A glutamine on a helix of the target, a bacterial PqqD family protein, sits at the heart of this site, with the nanobody's CDR3 both packing against it and hydrogen bonding to it.

The target: MNASTGQLDIKFEKNPSVVTRKVAGETILVPITKSIGNEPCLYTLDDTATFLWERLDGQRTGRDLVNELALSYEVGQEQAVTDVQAFLEQLKSVELVRSL

The starting nanobody: QVQLQESGGGLVQAGGSLRLSCAASGHVNLIKTVGWFRQAPGKEREFVGAINWSDSSTSYADSVKDRFTISRDNAKNTVYLEMNNLKPEDTAVYYCAAELELTLIKPIGPPVLYWGQGTQVTVSS

Predicted complex (target, then binder):
Amino acid sequence: MNASTGQLDIKFEKNPSVVTRKVAGETILVPITKSIGNEPCLYTLDDTATFLWERLDGQRTGRDLVNELALSYEVGQEQAVTDVQAFLEQLKSVELVRSL
Amino acid sequence: QVQLQESGGGLVQAGGSLRLSCAASGHVNLIKTVGWFRQAPGKEREFVGAINWSDSSTSYADSVKDRFTISRDNAKNTVYLEMNNLKPEDTAVYYCAAELELTLIKPIGPPVLYWGQGTQVTVSS
């Protein structure tokens, strides 16, 4: 069981099987690979999620994402940690990202 | 990914009882709702009942209300379906399904559900 905040020290990249599209100002994620036994789905991202998604480049760690979110959105470090951790956990749960 | 595994199915006589289990693993902290569904031969899968992960509130289909009870064990990440006063029409493959709470990456269309493999319940007359 991993209960630590060690995810903040891990680098993340977009899953290569996910295509990003911009439609009417919205960011849409299109997974190309279908999961056996689960329904395929498209995802939409709000502005904050889009900001983070665009920075998943295999070079930035979770902590890098926290710092950039806090700076760009003028939010406190604690809130930025919470937001980035929730974002990464949700992306991992549906296989939109990979950790390095 | 959330993985679900049902167990506890079997053969039971009418009027009898069974308890099914649905064990969850993986990203269990994202679970919003766990539902029970069933599919009889030649019929569409139908809703049986559900439990909300946050407050343990439950809901049931009219056909099983007052006979079935859903509960959970947080320590084991397991949801139970207690089935009492079973009838032959309860014969079906029973599935659990989890709906994840995805607040920052929103699915387009119906909620995303993760399904178990199912467990057979057979009620003989």

Numbering runs sequentially along each chain, without an antibody scheme. All structures and binding outcomes here are computed predictions, not measurements.

That glutamine is Q90, and around it gather the binder's L102, T103, L104 and I105, with L30 from CDR1. CDR3 then follows the target's L42 to T44 stretch, pairing backbones through its own K106 and I108, and passes the target's loop residues C41 and N38.

Trial 1 combines L30S in CDR1 with T103P in CDR3, and ranks lower than the start. L30 had rested against the target's E89 and Q90, while T103 bonded to Q90 through side chain and backbone. The mutant cannot be placed reliably, but serine offers less nonpolar surface and proline has neither a hydroxyl nor an amide hydrogen, so either could be responsible.

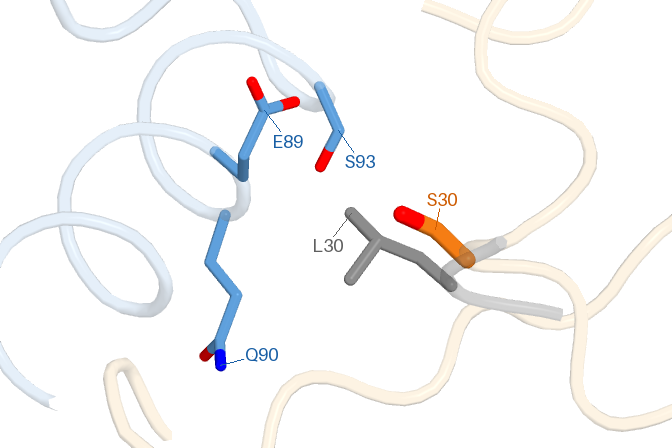
L30S, with the old side chain in gray, the new in orange and the target's E89, Q90 and S93 in blue. In every panel, a dashed line is a polar contact in that particular model; a bond that most other predictions lack is treated as absent in the text.

Trial 2, I105D with I108V, is predicted to be very harmful. I105 had nestled among the target's L45, F87, Q90 and L91, and I108 against I28 and L42 to T44. No dependable structure emerges. I suspect the cost of burying a carboxylate among hydrophobic residues, though the shorter valine may contribute.

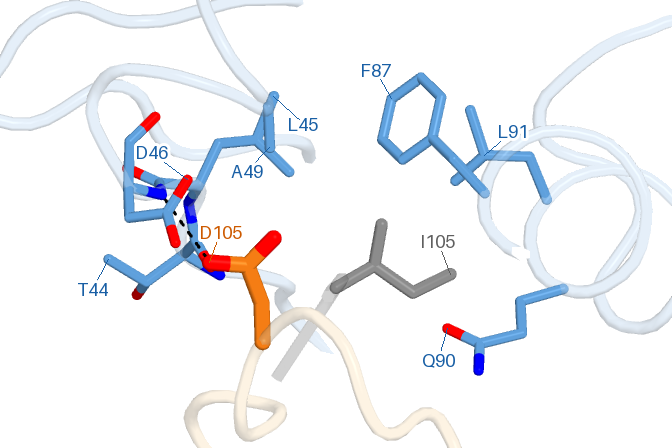
I105D among the target's L45, F87, Q90 and L91.

In trial 3, L104I and P107R together are predicted to be harmless, ranking about level, and are not kept. Isoleucine retains leucine's contacts with the target's A86, F87 and Q90. Arginine keeps proline's packing on the target's Y43, adds a hydrogen bond to it and reaches C41. Losses elsewhere may offset this: the binder's H27 lets go of its bond to E89, and I105 shifts from F87 and Q90 toward Y43.

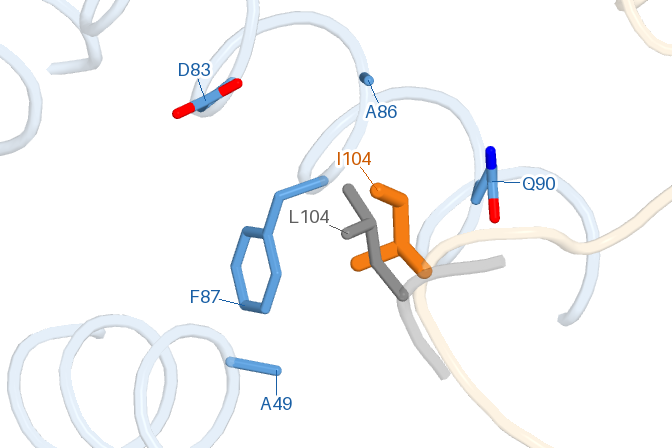
L104I beside the target's A86, F87 and Q90.

Trial 4 makes V112P, late in CDR3, and ranks higher, becoming the working design. Valine lay against the target's C41, whereas proline lies against N38, and the binder's H27 loses its hydrogen bond to E89. That exchange hardly explains a gain; perhaps the ring restrains the loop in a useful shape.

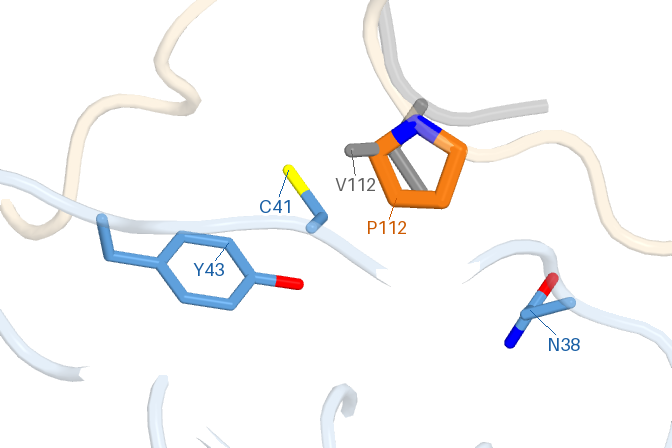
V112P near the target's N38, C41 and Y43.

With I105M, trial 5 is predicted to bind more weakly. Methionine keeps the target's Q90 and L91 but trades L45 and F87 for Y43, which the binder's I108 stops touching. In this setting, a flexible chain may fill the hydrophobic recess less snugly than a branched one.

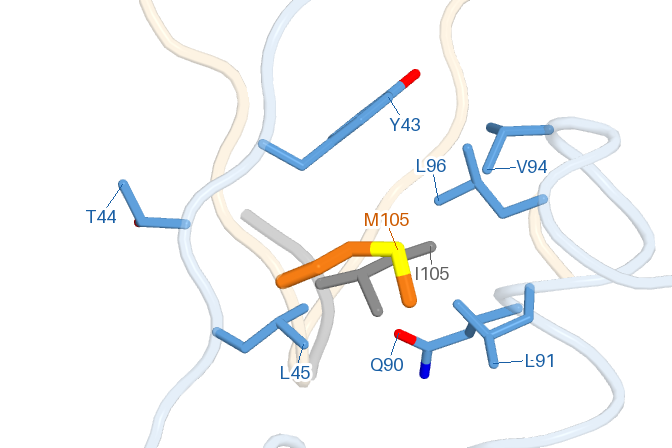
I105M with the target's Y43, L45, Q90 and L91.

Trial 6 brings T33S, P107V and P112L, and the set ranks lower. Position 33, in CDR1, has no lasting contact either way, and V107 adds the target's C41 to the existing Y43 contact. L112 only grazes the target's N38 and nearby residues, where proline had packed. Losing either proline could loosen CDR3, but the effects cannot be separated.

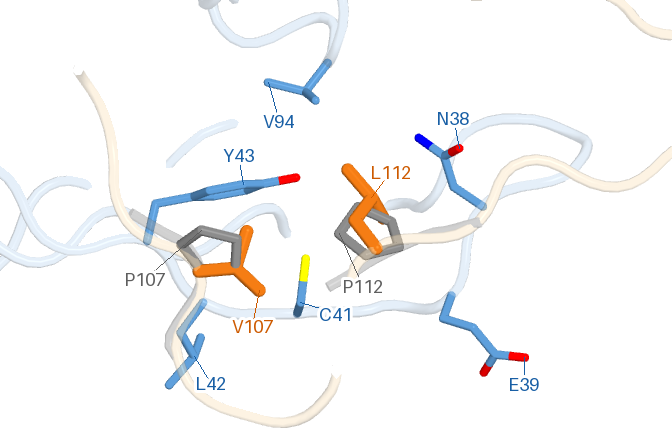
P107V and P112L alongside the target's N38, C41 and Y43.

L102F and L113P, paired in trial 7, rank far lower. L102 had leaned on the target's Q90, and L113 merely brushed G37 and N38. With no trustworthy model of the complex, I can only guess that the aromatic ring crowds the helix or that this proline distorts the end of CDR3.

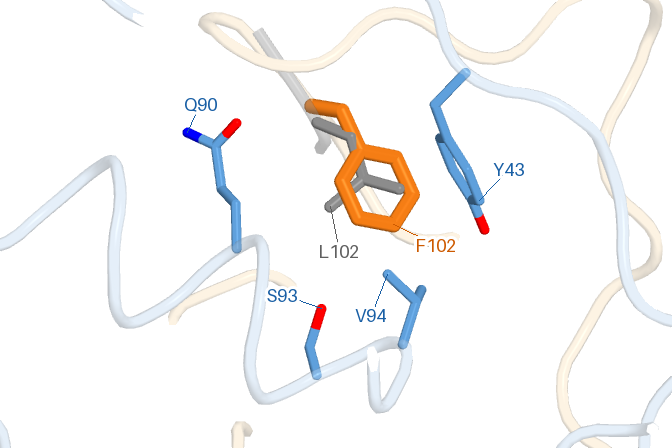
L102F near the target's Y43, Q90, S93 and V94.

Trial 8, L100H in CDR3, is predicted to be harmful. Leucine scarcely reached the target's S93; histidine hydrogen bonds to it, but the binder's Y114 loses its bond to the S93 backbone. One polar contact replaces another, perhaps without repaying the cost of stripping water from histidine.

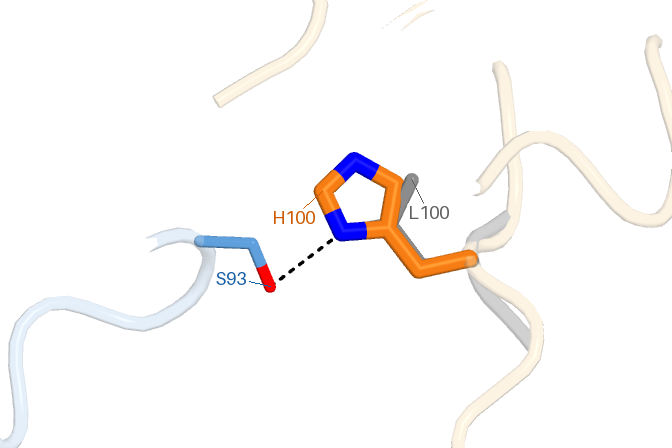
L100H next to the target's S93.

Trial 9 joins L104I to Y114F, is predicted to bind more tightly, and becomes the working design. I104 keeps leucine's target partners. Without the hydroxyl, F114 gives up hydrogen bonds to the target's N38 and S93 and settles against G37. Meanwhile the binder's I105 swaps F87 for Y43 and gains a backbone bond to Q90, and P107 reaches C41. The loop may seat better overall, though neither mutation is tested alone.

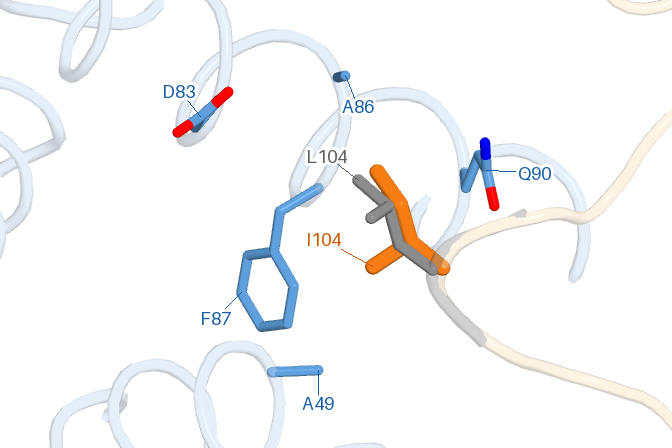
L104I facing the target's A49, A86, F87 and Q90.

Trial 10 restores the original valine with P112V, and ranks lower. Proline, by now resting on the target's C41, gives way to a side chain that only skims the surface, and the binder's P107 loses C41 too. This agrees with the idea that P112 shapes the loop, and the proline stays.

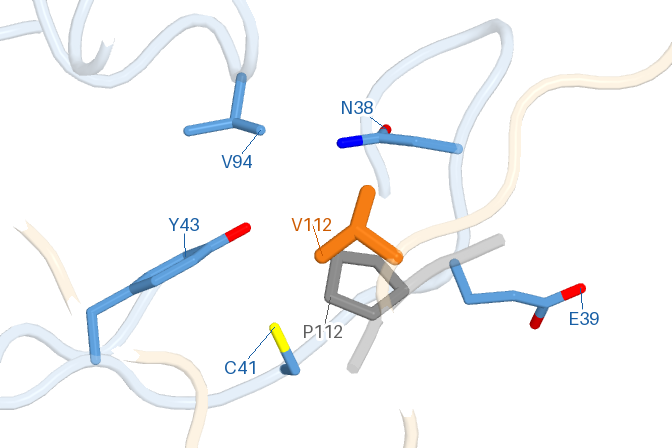
P112V with the target's N38, C41, Y43 and V94.

In trial 11, L30Y is predicted to weaken binding greatly. Tyrosine keeps the target's E89 but loses Q90; in CDR3, L102 picks up V94 while P107 leaves C41. The ring may be too bulky to lie where leucine did, although these modest shifts do not fully explain so large a drop.

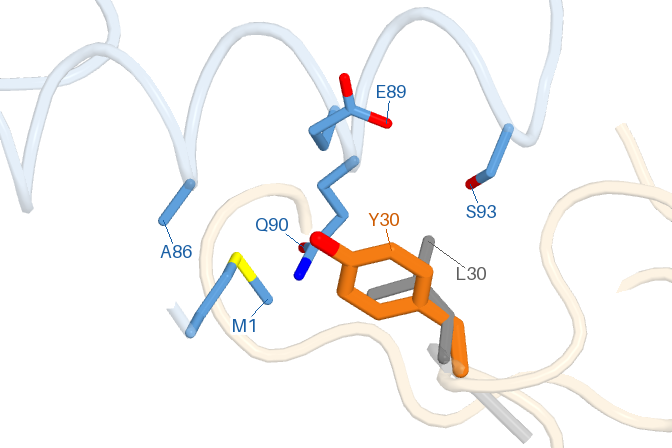
L30Y by the target's E89, Q90 and S93.

Trial 12 combines T33S, I104W and I105M and is predicted to be helpful, so all three enter the working design. Tryptophan keeps the target's A86, F87 and Q90 and extends to T48, A49, L52 and D83, bridging the helical stretches. S33 still makes no stable contact, M105 loses L45 and the backbone bond to Q90, and the binder's I108 leaves I28. Since I105M alone ranked lower earlier, the broad indole is the likeliest source of the gain, but this trial does not isolate it.

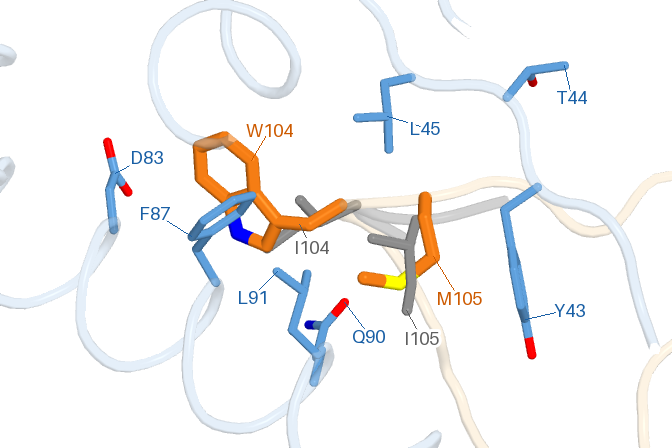
I104W and I105M amid the target's Y43, L45, D83, F87, Q90 and L91.

Trial 13, L100I with T103V, ranks lower. Position 100 remains marginal, just brushing the target's S93 and now V94. Valine mimics threonine's shape and keeps the backbone bond to the target's Q90, but cannot make the side-chain bond. The missing hydroxyl is a plausible cause, though L100I may share the blame.

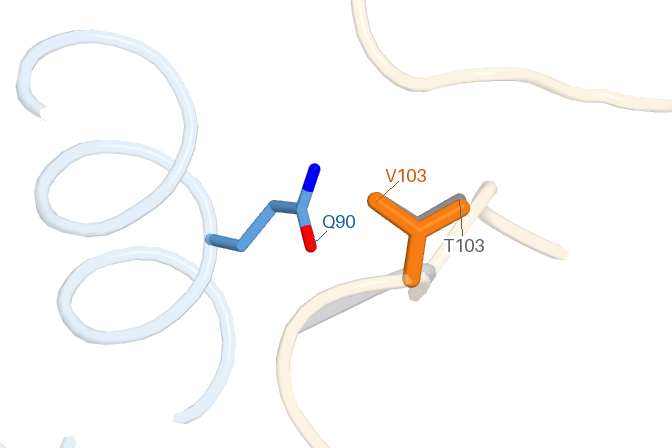
T103V beside the target's Q90.

Weaker binding is also predicted for L100T in trial 14. Leucine's glancing contact with the target's S93 disappears, which is little to go on. Leucine may instead support the conformation of CDR3, which would fit the lower ranks with histidine and isoleucine as well.

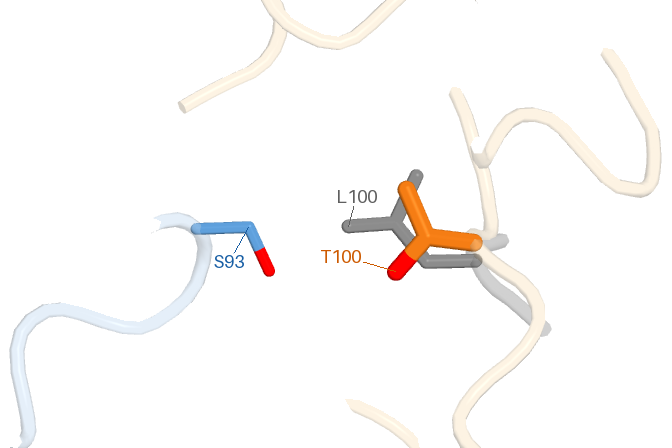
L100T near the target's S93.

Trial 15 pairs W104I with P107Y and ranks far lower. Isoleucine gains a backbone bond to the target's D46 but surrenders T48, L52, D83 and A86, while Y107 keeps Y43 and loses C41. Extra packing by the binder's M105 on L45 and L96 apparently cannot compensate.

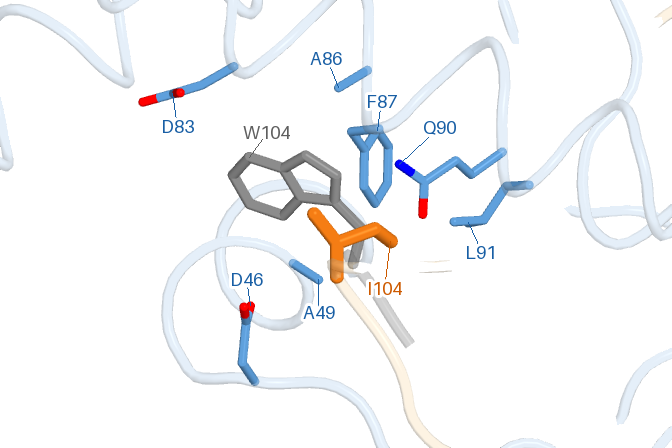
W104I among the target's D46, A49, D83, A86, F87 and Q90.

Trial 16 makes W104L alone, and is predicted to bind much more weakly. Leucine holds the target's A86, F87 and Q90 but falls short of T48, A49, L52 and D83, and the binder's I108 loses Y43. This is the cleanest evidence that tryptophan's reach matters.

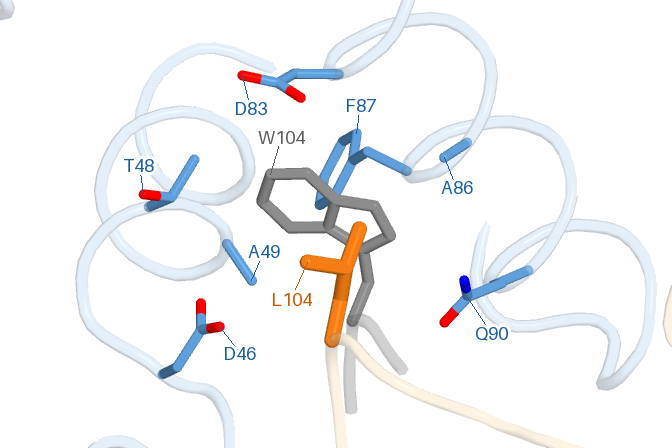
W104L with the target's T48, A49, D83, A86, F87 and Q90.

The best design is therefore that of trial 12, carrying T33S, L104W, I105M, V112P and Y114F. It ranks far higher than the start, and its interface is modelled with confidence.

Its sequence: QVQLQESGGGLVQAGGSLRLSCAASGHVNLIKSVGWFRQAPGKEREFVGAINWSDSSTSYADSVKDRFTISRDNAKNTVYLEMNNLKPEDTAVYYCAAELELTWMKPIGPPPLFWGQGTQVTVSS

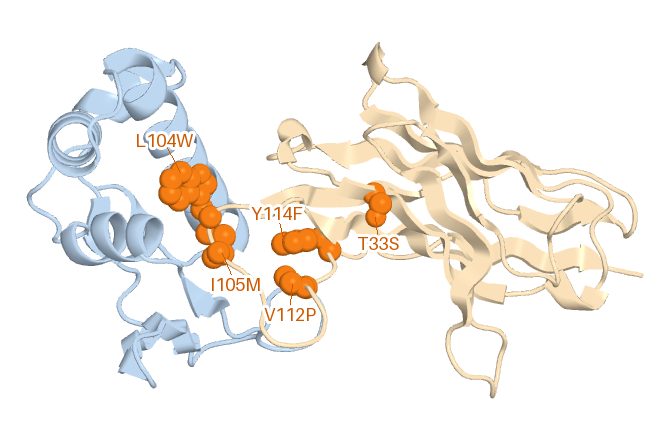
The final complex, with the target in pale blue, the binder in pale orange and side chains that differ from the start as orange spheres.

For this target, the predictions favor a binder that surrounds Q90 and covers the helical surface beside it. On the nanobody, that means tryptophan at 104, leucines at 30 and 102, and threonine at 103 for its hydrogen bonds. Positions 105 and 108 are best left hydrophobic, though methionine at 105 is not shown to improve on isoleucine, and the backbones of 106 and 108 stay paired with the target's T44 and L42. Proline is preferred at binder position 112 and leucine at 100, despite their modest contacts.

The predictions argue against shrinking 104 or putting tyrosine at 30 and, less certainly because the mutations came in pairs, against a charge at 105, phenylalanine at 102 or proline at 103 or 113. They favor broad nonpolar packing around the glutamine over extra hydrogen bonds at the edges of the site.